# Binder changes against a nuclear transport factor 2 family protein

The target is a nuclear transport factor 2 family protein from a Gemmatimonadota bacterium.

Target sequence: MPNPTTQMTALCRSTALLALLAGNASAQQAAVPTPEVVVQRFVDAANARDANAMALLVAPDAVFERFPGGQIIAQGRDSIRARYARSLPPMPPGWRITVQPRIVEGNLVIDQEHFTGGPPERTQATWMYLVQGGLIRRAWVLDGKAP

Starting minibinder sequence: SFSEKTKELAEQVKDIVDRFENEDLSEEEEIELARKAFNARLELYKLIKNPEVSEEDREKLEELYEEVKESMKKNMPDVEEEFFDN

A model of the two together, with the target as the first chain:
Amino acid sequence: MPNPTTQMTALCRSTALLALLAGNASAQQAAVPTPEVVVQRFVDAANARDANAMALLVAPDAVFERFPGGQIIAQGRDSIRARYARSLPPMPPGWRITVQPRIVEGNLVIDQEHFTGGPPERTQATWMYLVQGGLIRRAWVLDGKAP
Amino acid sequence: SFSEKTKELAEQVKDIVDRFENEDLSEEEEIELARKAFNARLELYKLIKNPEVSEEDREKLEELYEEVKESMKKNMPDVEEEFFDN
Repeated sequence: MPNPTTQMTALCRSTALLALLAGNASAQQAAVPTPEVVVQRFVDAANARDANAMALLVAPDAVFERFPGGQIIAQGRDSIRARYARSLPPMPPGWRITVQPRIVEGNLVIDQEHFTGGPPERTQATWMYLVQGGLIRRAWVLDGKAP
Repeated sequence: SFSEKTKELAEQVKDIVDRFENEDLSEEEEIELARKAFNARLELYKLIKNPEVSEEDREKLEELYEEVKESMKKNMPDVEEEFFDN
């Protein structure tokens, strides 16, 4: 069994030089986040009204669509950025998304999103996210009332 | 008074609806007008649910609510479909 402690010990022994190298950043930045972490960051960015941060969490060719009807909501990172840059700033200051439950099945994350602090027409939505390589590649809002 | 609040909201809704219909709005201006529209809808909803509001005022408030909602559906349907249209 390879011993990751040996590599960490060697990195720690270089600590006197690492003040110059800012040695903690590279190991943290190299890790690919799990699908549920990526999706949580996407939700957090939406709560911050930060469409640019949301765009960085999706693949350049990501597709957001309705399921099962298949209507395209947004196609491509730039379209997804533009859609949220338009839709999030108008939300009242107290508007927030929370998630309960979250179901993780490999690269799929299914979230029931709850909306509070806004007008009452919609208080929840269910989204499924396909996450590959640390980025959302596909997302579907589940619409059981679609014609 | 609730009648005065109703009149104030009627003026706000008229301004919102008229600006969406008649002005050549930049994207930034559309977003700010949408913010005013959602704030108005939230205030209208609170008054509609307040039992101290008269039936006459409630009927007008409900009419105003639907008017601003329909204006948003017409002018910014992507925003309505994302967060508010079931």

None of these binders has been made or tested, so all structures and binding effects are predictions.

## R35K

Problem: Binder R35, in helix 2, hydrogen-bonds to the backbone of target P89 and rests against P90. What happens with lysine?

Solution: The calculation strongly disfavors it, and the starting design remains the baseline. No reliable binding arrangement emerges. Lysine keeps the charge but may miss the backbone bond, a loss whose cost could depend on the surrounding sequence.

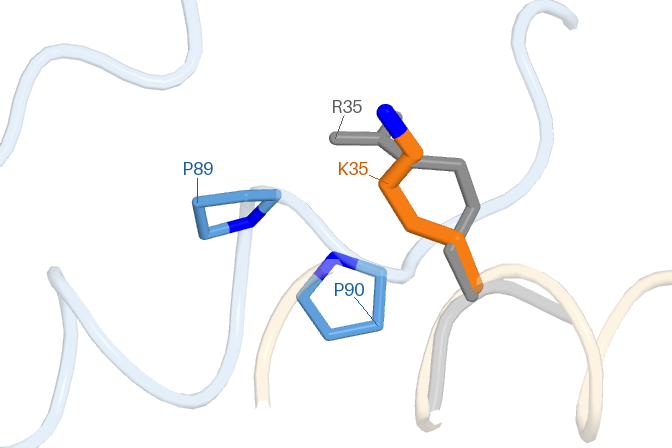
R35K is overlaid beside target P89 and P90, with the old side chain gray, the new one orange and target residues blue. Here and below, any dashes link polar atoms that lie close in one sampled model; only those that persist from model to model count as bonds in the text.

## E30S

Problem: Binder E30, in helix 2, forms a salt bridge with target R86. How does serine compare?

Solution: It is predicted to weaken binding greatly and is dropped. Short and neutral, S30 cannot replace the bridge, which probably explains the result. Binder F83 also loses target Y84, and binder D85 its backbone bond to target R122.

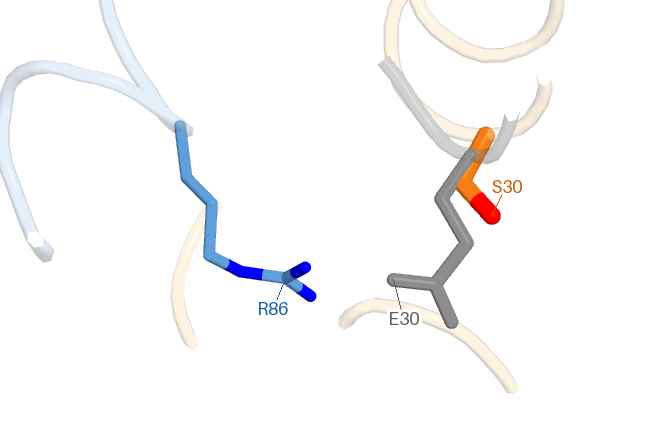
E30S is shown with target R86.

## F84T

Problem: Binder F84, in helix 4, lies against target M91 and P119. What does the smaller threonine do?

Solution: The change is computed to be roughly neutral, so the baseline stands. T84 only grazes target E121 and R122, and hydrogen bonds to target Y84 and R122 disappear elsewhere. A salt bridge from binder E27 to target R86 and added packing on target P119 and P120 may compensate.

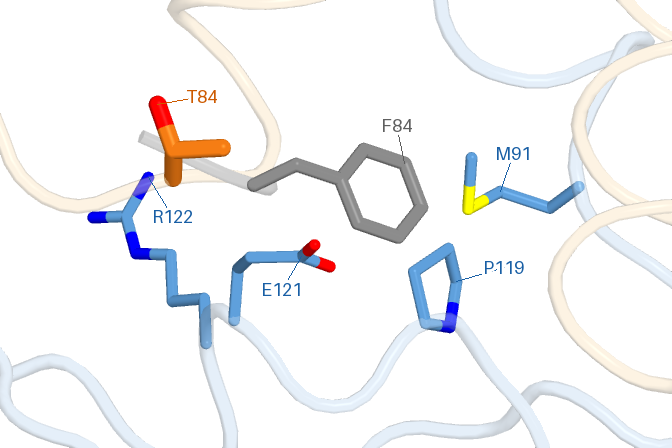
F84T is shown with target M91, P119, E121 and R122.

## F38L

Problem: Binder F38, in helix 2, covers target P90, M91 and P92. How does leucine fare?

Solution: It is expected to hurt, and F38 stays. The binder docks differently, with L38 against target F67, I110, T126, M128 and L142. The flat aromatic ring may be what seats it on the proline-rich loop.

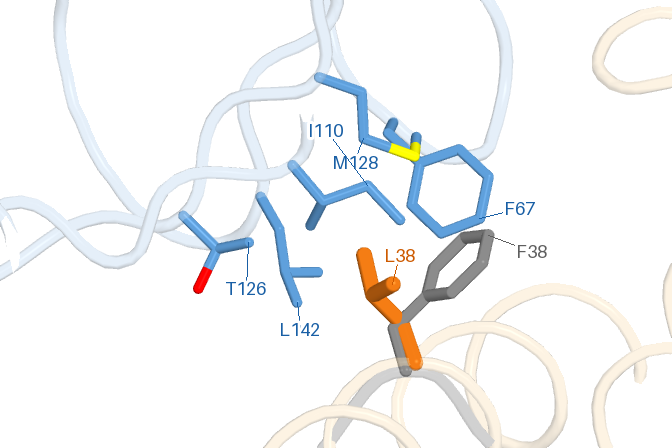
F38L is overlaid near target F67, I110, T126, M128 and L142.

## M72G

Problem: Binder M72, in helix 3, has no persistent target contact. What follows from making it glycine?

Solution: The mutant is computed to be highly unfavorable and is discarded. G72 makes no lasting contact either, yet the binder sits differently. Removing the side chain may loosen the helix or the binder's internal packing.

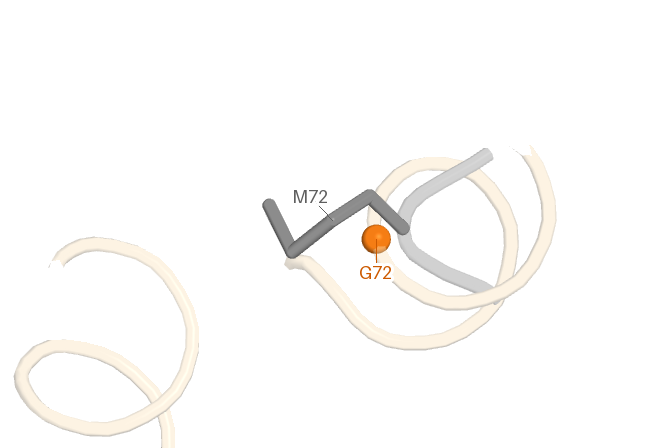
M72G is shown in overlay, with no target residue near enough to draw.

## R35K + N75H + F84T

Problem: Binder R35 contacts target P89 and P90, N75 in binder helix 3 brushes target R86, and binder F84 meets target M91 and P119. What if they change together?

Solution: Predicted binding is about the same, and the baseline holds. K35 keeps only target P90, T84 keeps target P119, and H75 has no stable partner. The contacts do not explain why R35K is tolerated here but not alone.

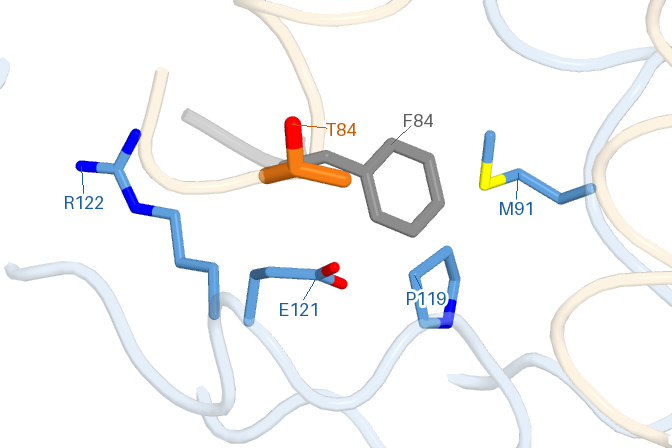
This mutant's F84T is shown with target M91, P119, E121 and R122.

## F83W

Problem: Binder F83, in helix 4, sits among target Y84, S87, L88, M91 and W95. What does tryptophan do there?

Solution: It is predicted to strengthen binding, and this mutant becomes the baseline. W83 keeps those neighbors, reaches target I97 and F115, and hydrogen-bonds to the backbone and side chain of target S87. The larger ring, with its NH donor, probably fits this largely hydrophobic pocket better, outweighing binder N86's loosened hold on target E121 and R122.

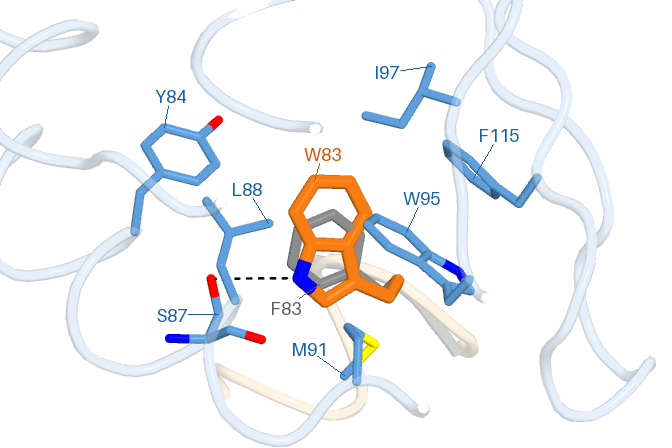
F83W is shown with target Y84, S87, L88, M91, W95, I97 and F115.

## R41G + Y65A + V79T

Problem: Binder R41 (helix 2) touches target P119 and forms a salt bridge with target E121, to which binder Y65 (helix 3) hydrogen-bonds. Binder V79 (helix 4) meets target R86 and S87. How does replacing all three turn out?

Solution: The calculation heavily disfavors the mutant, which is set aside. It has no dependable placement. Removing partners of target E121 is a plausible cause, but the changes cannot be separated here.

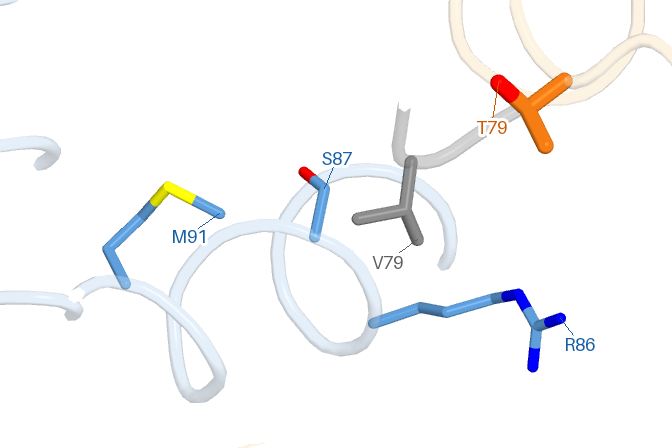
V79T is overlaid beside target R86, S87 and M91.

## R41V

Problem: What if only binder R41, the partner of target P119 and E121, becomes valine?

Solution: This is expected to hurt badly, so R41 stays. The complex cannot be modelled with confidence. Valine lacks the reach and charge to pair with target E121 and suits helices less well, and both may contribute.

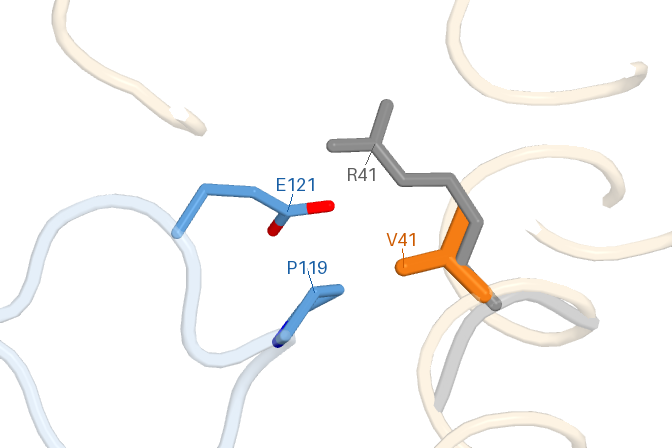
R41V is overlaid beside target P119 and E121.

## F84R

Problem: Binder F84 leans on target M91 and P119. What is the effect of arginine?

Solution: Binding is predicted to weaken sharply, and the change is rejected. Binder R84 merely skims target R122, while binder W83 loses its bond to the backbone of target S87. Since threonine is tolerated, a long, positive side chain near target R122 is a likelier cause than the missing ring.

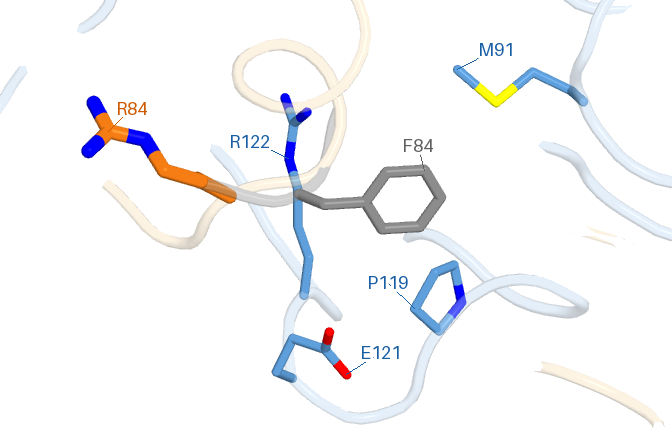
F84R is shown with target M91, P119, E121 and R122.

## K69M + M76I + V79I

Problem: Binder K69 (helix 3) grazes target E121, binder M76 (a loop) grazes target R86, and binder V79 rests on target R86 and S87. What does this hydrophobic set do?

Solution: It is computed to be unfavorable and is not kept. M69 settles against target E121, I76 remains marginal, and I79 adds target P90. The extra packing does not explain the decline, and no single change can be blamed.

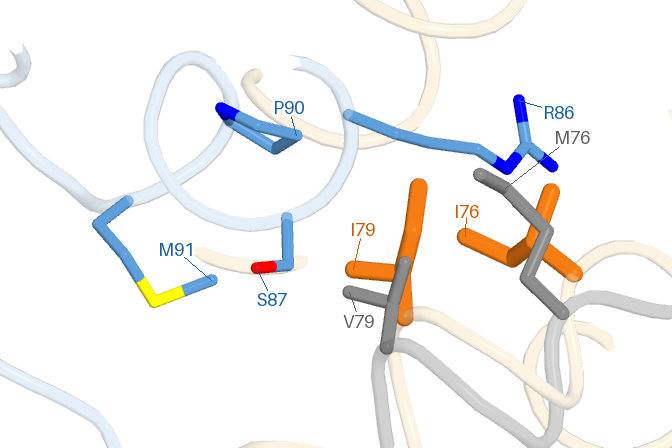
V79I + M76I is shown with target R86, S87, P90 and M91.

## E27L

Problem: Binder E27, in helix 2, lightly touches target R86. How does leucine compare?

Solution: Leucine is strongly disfavored by the calculation, so E27 remains. The contact stays faint, and binder D78 gains packing on target R83. Contacts say little here, but losing a negative charge near target R86 may matter.

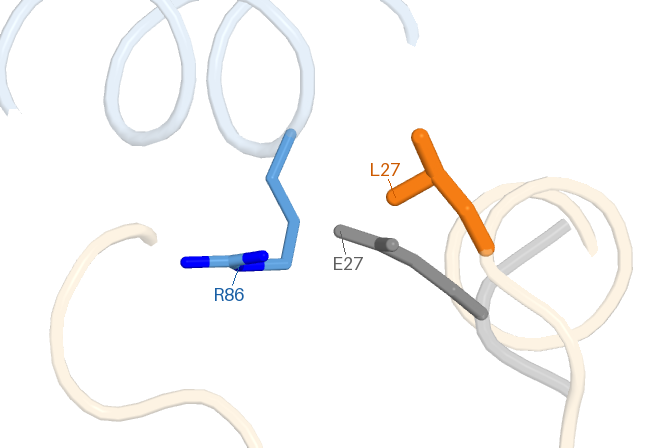
E27L is shown with target R86.

## A34W

Problem: Binder A34, in helix 2, sits against target P90. What happens with tryptophan?

Solution: The change is expected to hurt and is dropped. W34 still meets target P90, binder R35 gains bonds to the backbone of target P90 and M91, and binder N86 reaches target I73. These gains leave the result unexplained, though the bulky ring may strain a close fit.

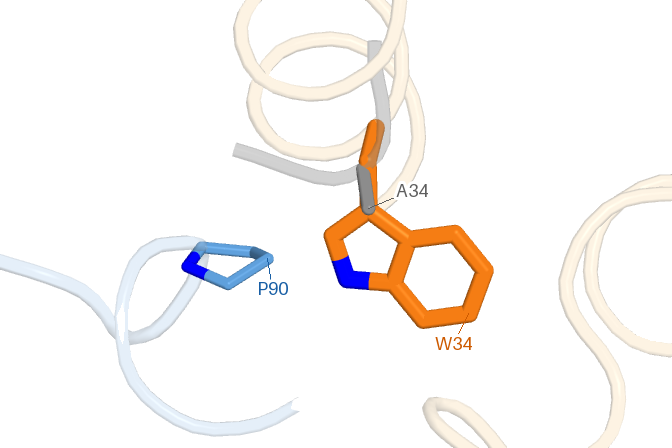
A34W is shown with target P90.

## N86S

Problem: The binder's C-terminal N86 brushes target R66 and R122. What does serine do?

Solution: It is predicted to weaken binding, leaving the baseline in place. S86 keeps those faint contacts and also skims target A125 and V141, which offers no clear reason.

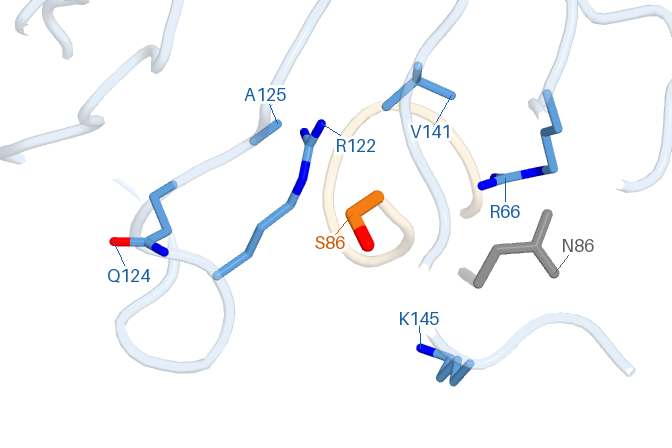
N86S is overlaid near target R66, R122, A125 and V141.

## E27D

Problem: Binder E27 is just within reach of target R86. What if it shortens to aspartate?

Solution: The calculation finds little difference, and E27 is retained. D27 has no lasting target contact. Taken with E27L, this suggests that negative charge or polarity matters more here than direct touch.

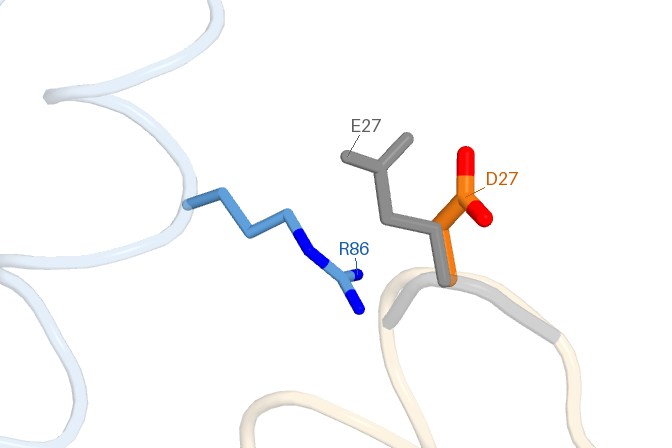
E27D is shown with target R86.

## E82A

Problem: Binder E82, in helix 4, forms a salt bridge with target R83, hydrogen-bonds to target Y84, and lies against it and target S87. How does alanine fare?

Solution: It is computed to be unfavorable and is discarded. Binder A82 only grazes target R83, S87 and R122. The lost polar bonds and packing probably outweigh a new contact between binder N86 and target V141.

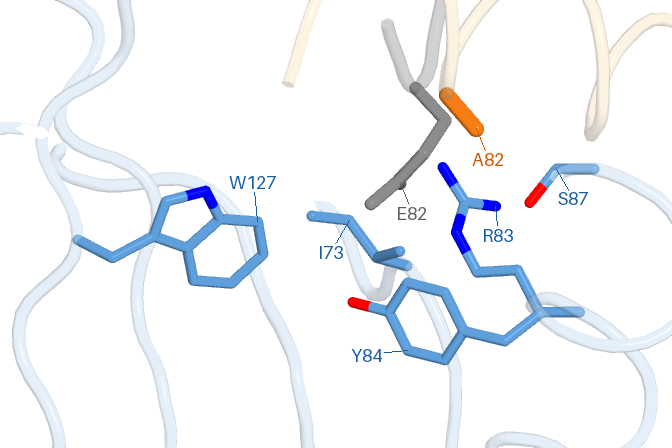
E82A is shown with target I73, R83, Y84, S87 and W127.

## R41A + W83I + F84V

Problem: Binder R41 pairs with target E121, binder W83 fills the pocket around target L88 and W95, and binder F84 meets target M91 and P119. What if all three shrink?

Solution: Binding is predicted to weaken greatly, so the baseline stands. No trustworthy docking emerges. Losing the salt bridge and underfilling the pocket would fit the earlier mutants, although neither is isolated here.

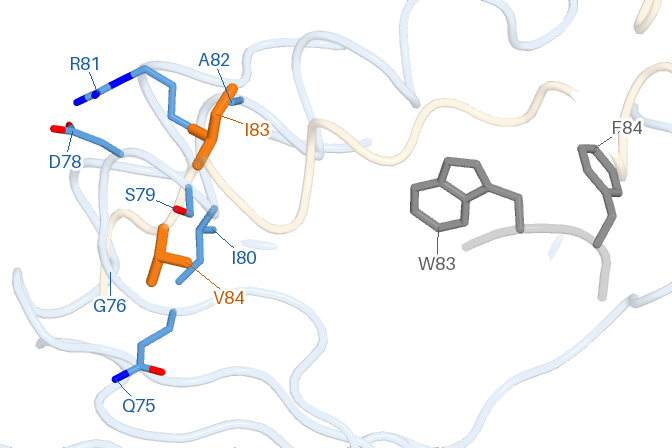
W83I + F84V is overlaid near target Q75, G76 and D78 through A82.

## E82Q

Problem: Binder E82 pairs with target R83 and contacts target Y84 and S87. What does uncharged glutamine do?

Solution: The calculation favors it, making this mutant the baseline. Q82 hydrogen-bonds to target R83 and still lies against target Y84 and S87, while binder Y65 gains target P120. Given alanine's result, length and hydrogen bonding seem to matter more than charge.

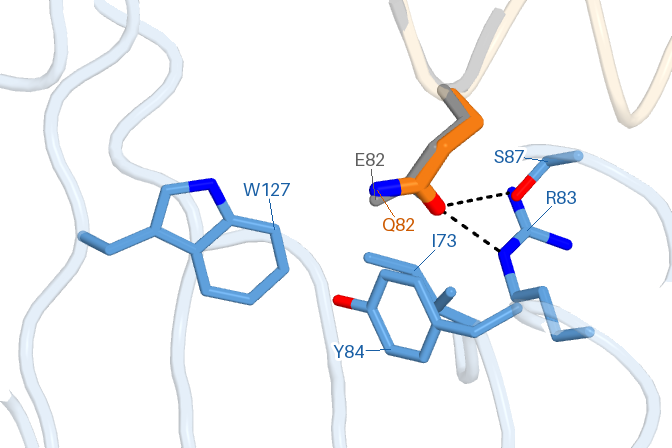
E82Q is shown with target I73, R83, Y84, S87 and W127.

## E11K + Y45H + F84T

Problem: Binder E11 (helix 1) has no regular target contact, binder Y45 (helix 2) rests on target P120, and binder F84 now meets target M91, P119 and E121. How does this combination fare?

Solution: It is expected to help, and all three changes join the baseline. K11 stays off the interface, H45 keeps target P120, and T84 keeps target P119 and E121. Binder K69 gains a salt bridge to target E121, perhaps offsetting packing lost by binder R41 and Q82. No one change can be credited.

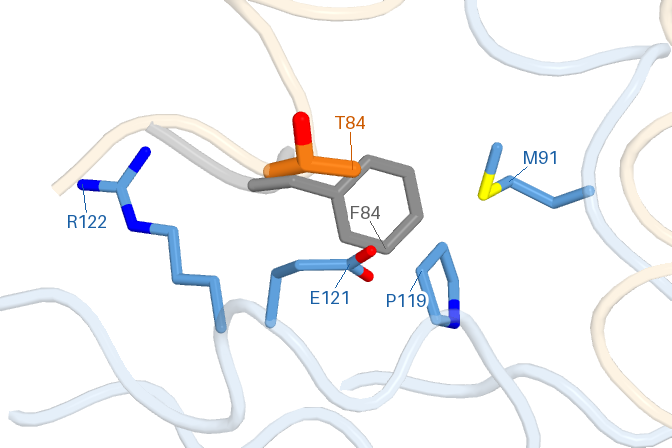
F84T from this combination is shown with target M91, P119, E121 and R122.

## The resulting design

The best design carries E11K + Y45H + E82Q + F83W + F84T. It is computed to be far more favorable than the start, with a confidently predicted interface.

Final sequence: SFSEKTKELAKQVKDIVDRFENEDLSEEEEIELARKAFNARLELHKLIKNPEVSEEDREKLEELYEEVKESMKKNMPDVEEQWTDN

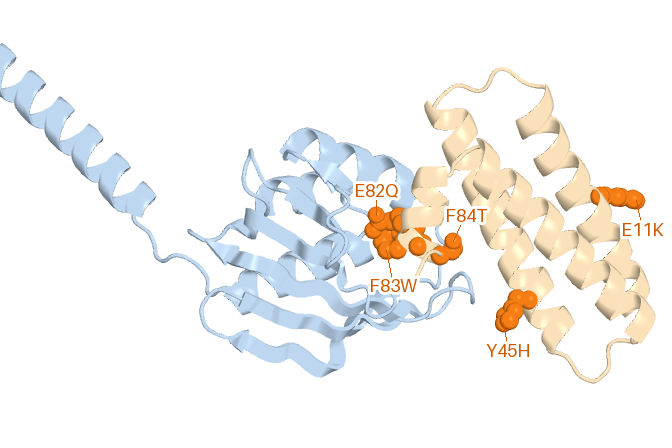
The whole complex is shown with the target pale blue, the binder pale orange and the changed side chains as orange spheres.

## What this target wants

The predictions favor tryptophan at binder position 83, filling the pocket lined by target L88, M91, W95 and F115 while bonding to target S87. Beside it, position 82 does best with glutamine, which is long, polar and neutral.

Along the target's P89 to P92 loop, they favor the binder's small A34, aromatic F38 and R35, with lysine tolerated at 35 only in combination. Complementary charges flank this patch: binder E27, E30 and D78 face target R86, while binder R41 and K69, helped by Y65, face target E121.

The calculation argues against stripping the charge from binder positions 27, 30 or 41, adding bulk at 34, or shortening 82 or 86. Position 84 accepts threonine but not arginine, and glycine is disfavored at 72 even though that residue has no lasting contact with the target.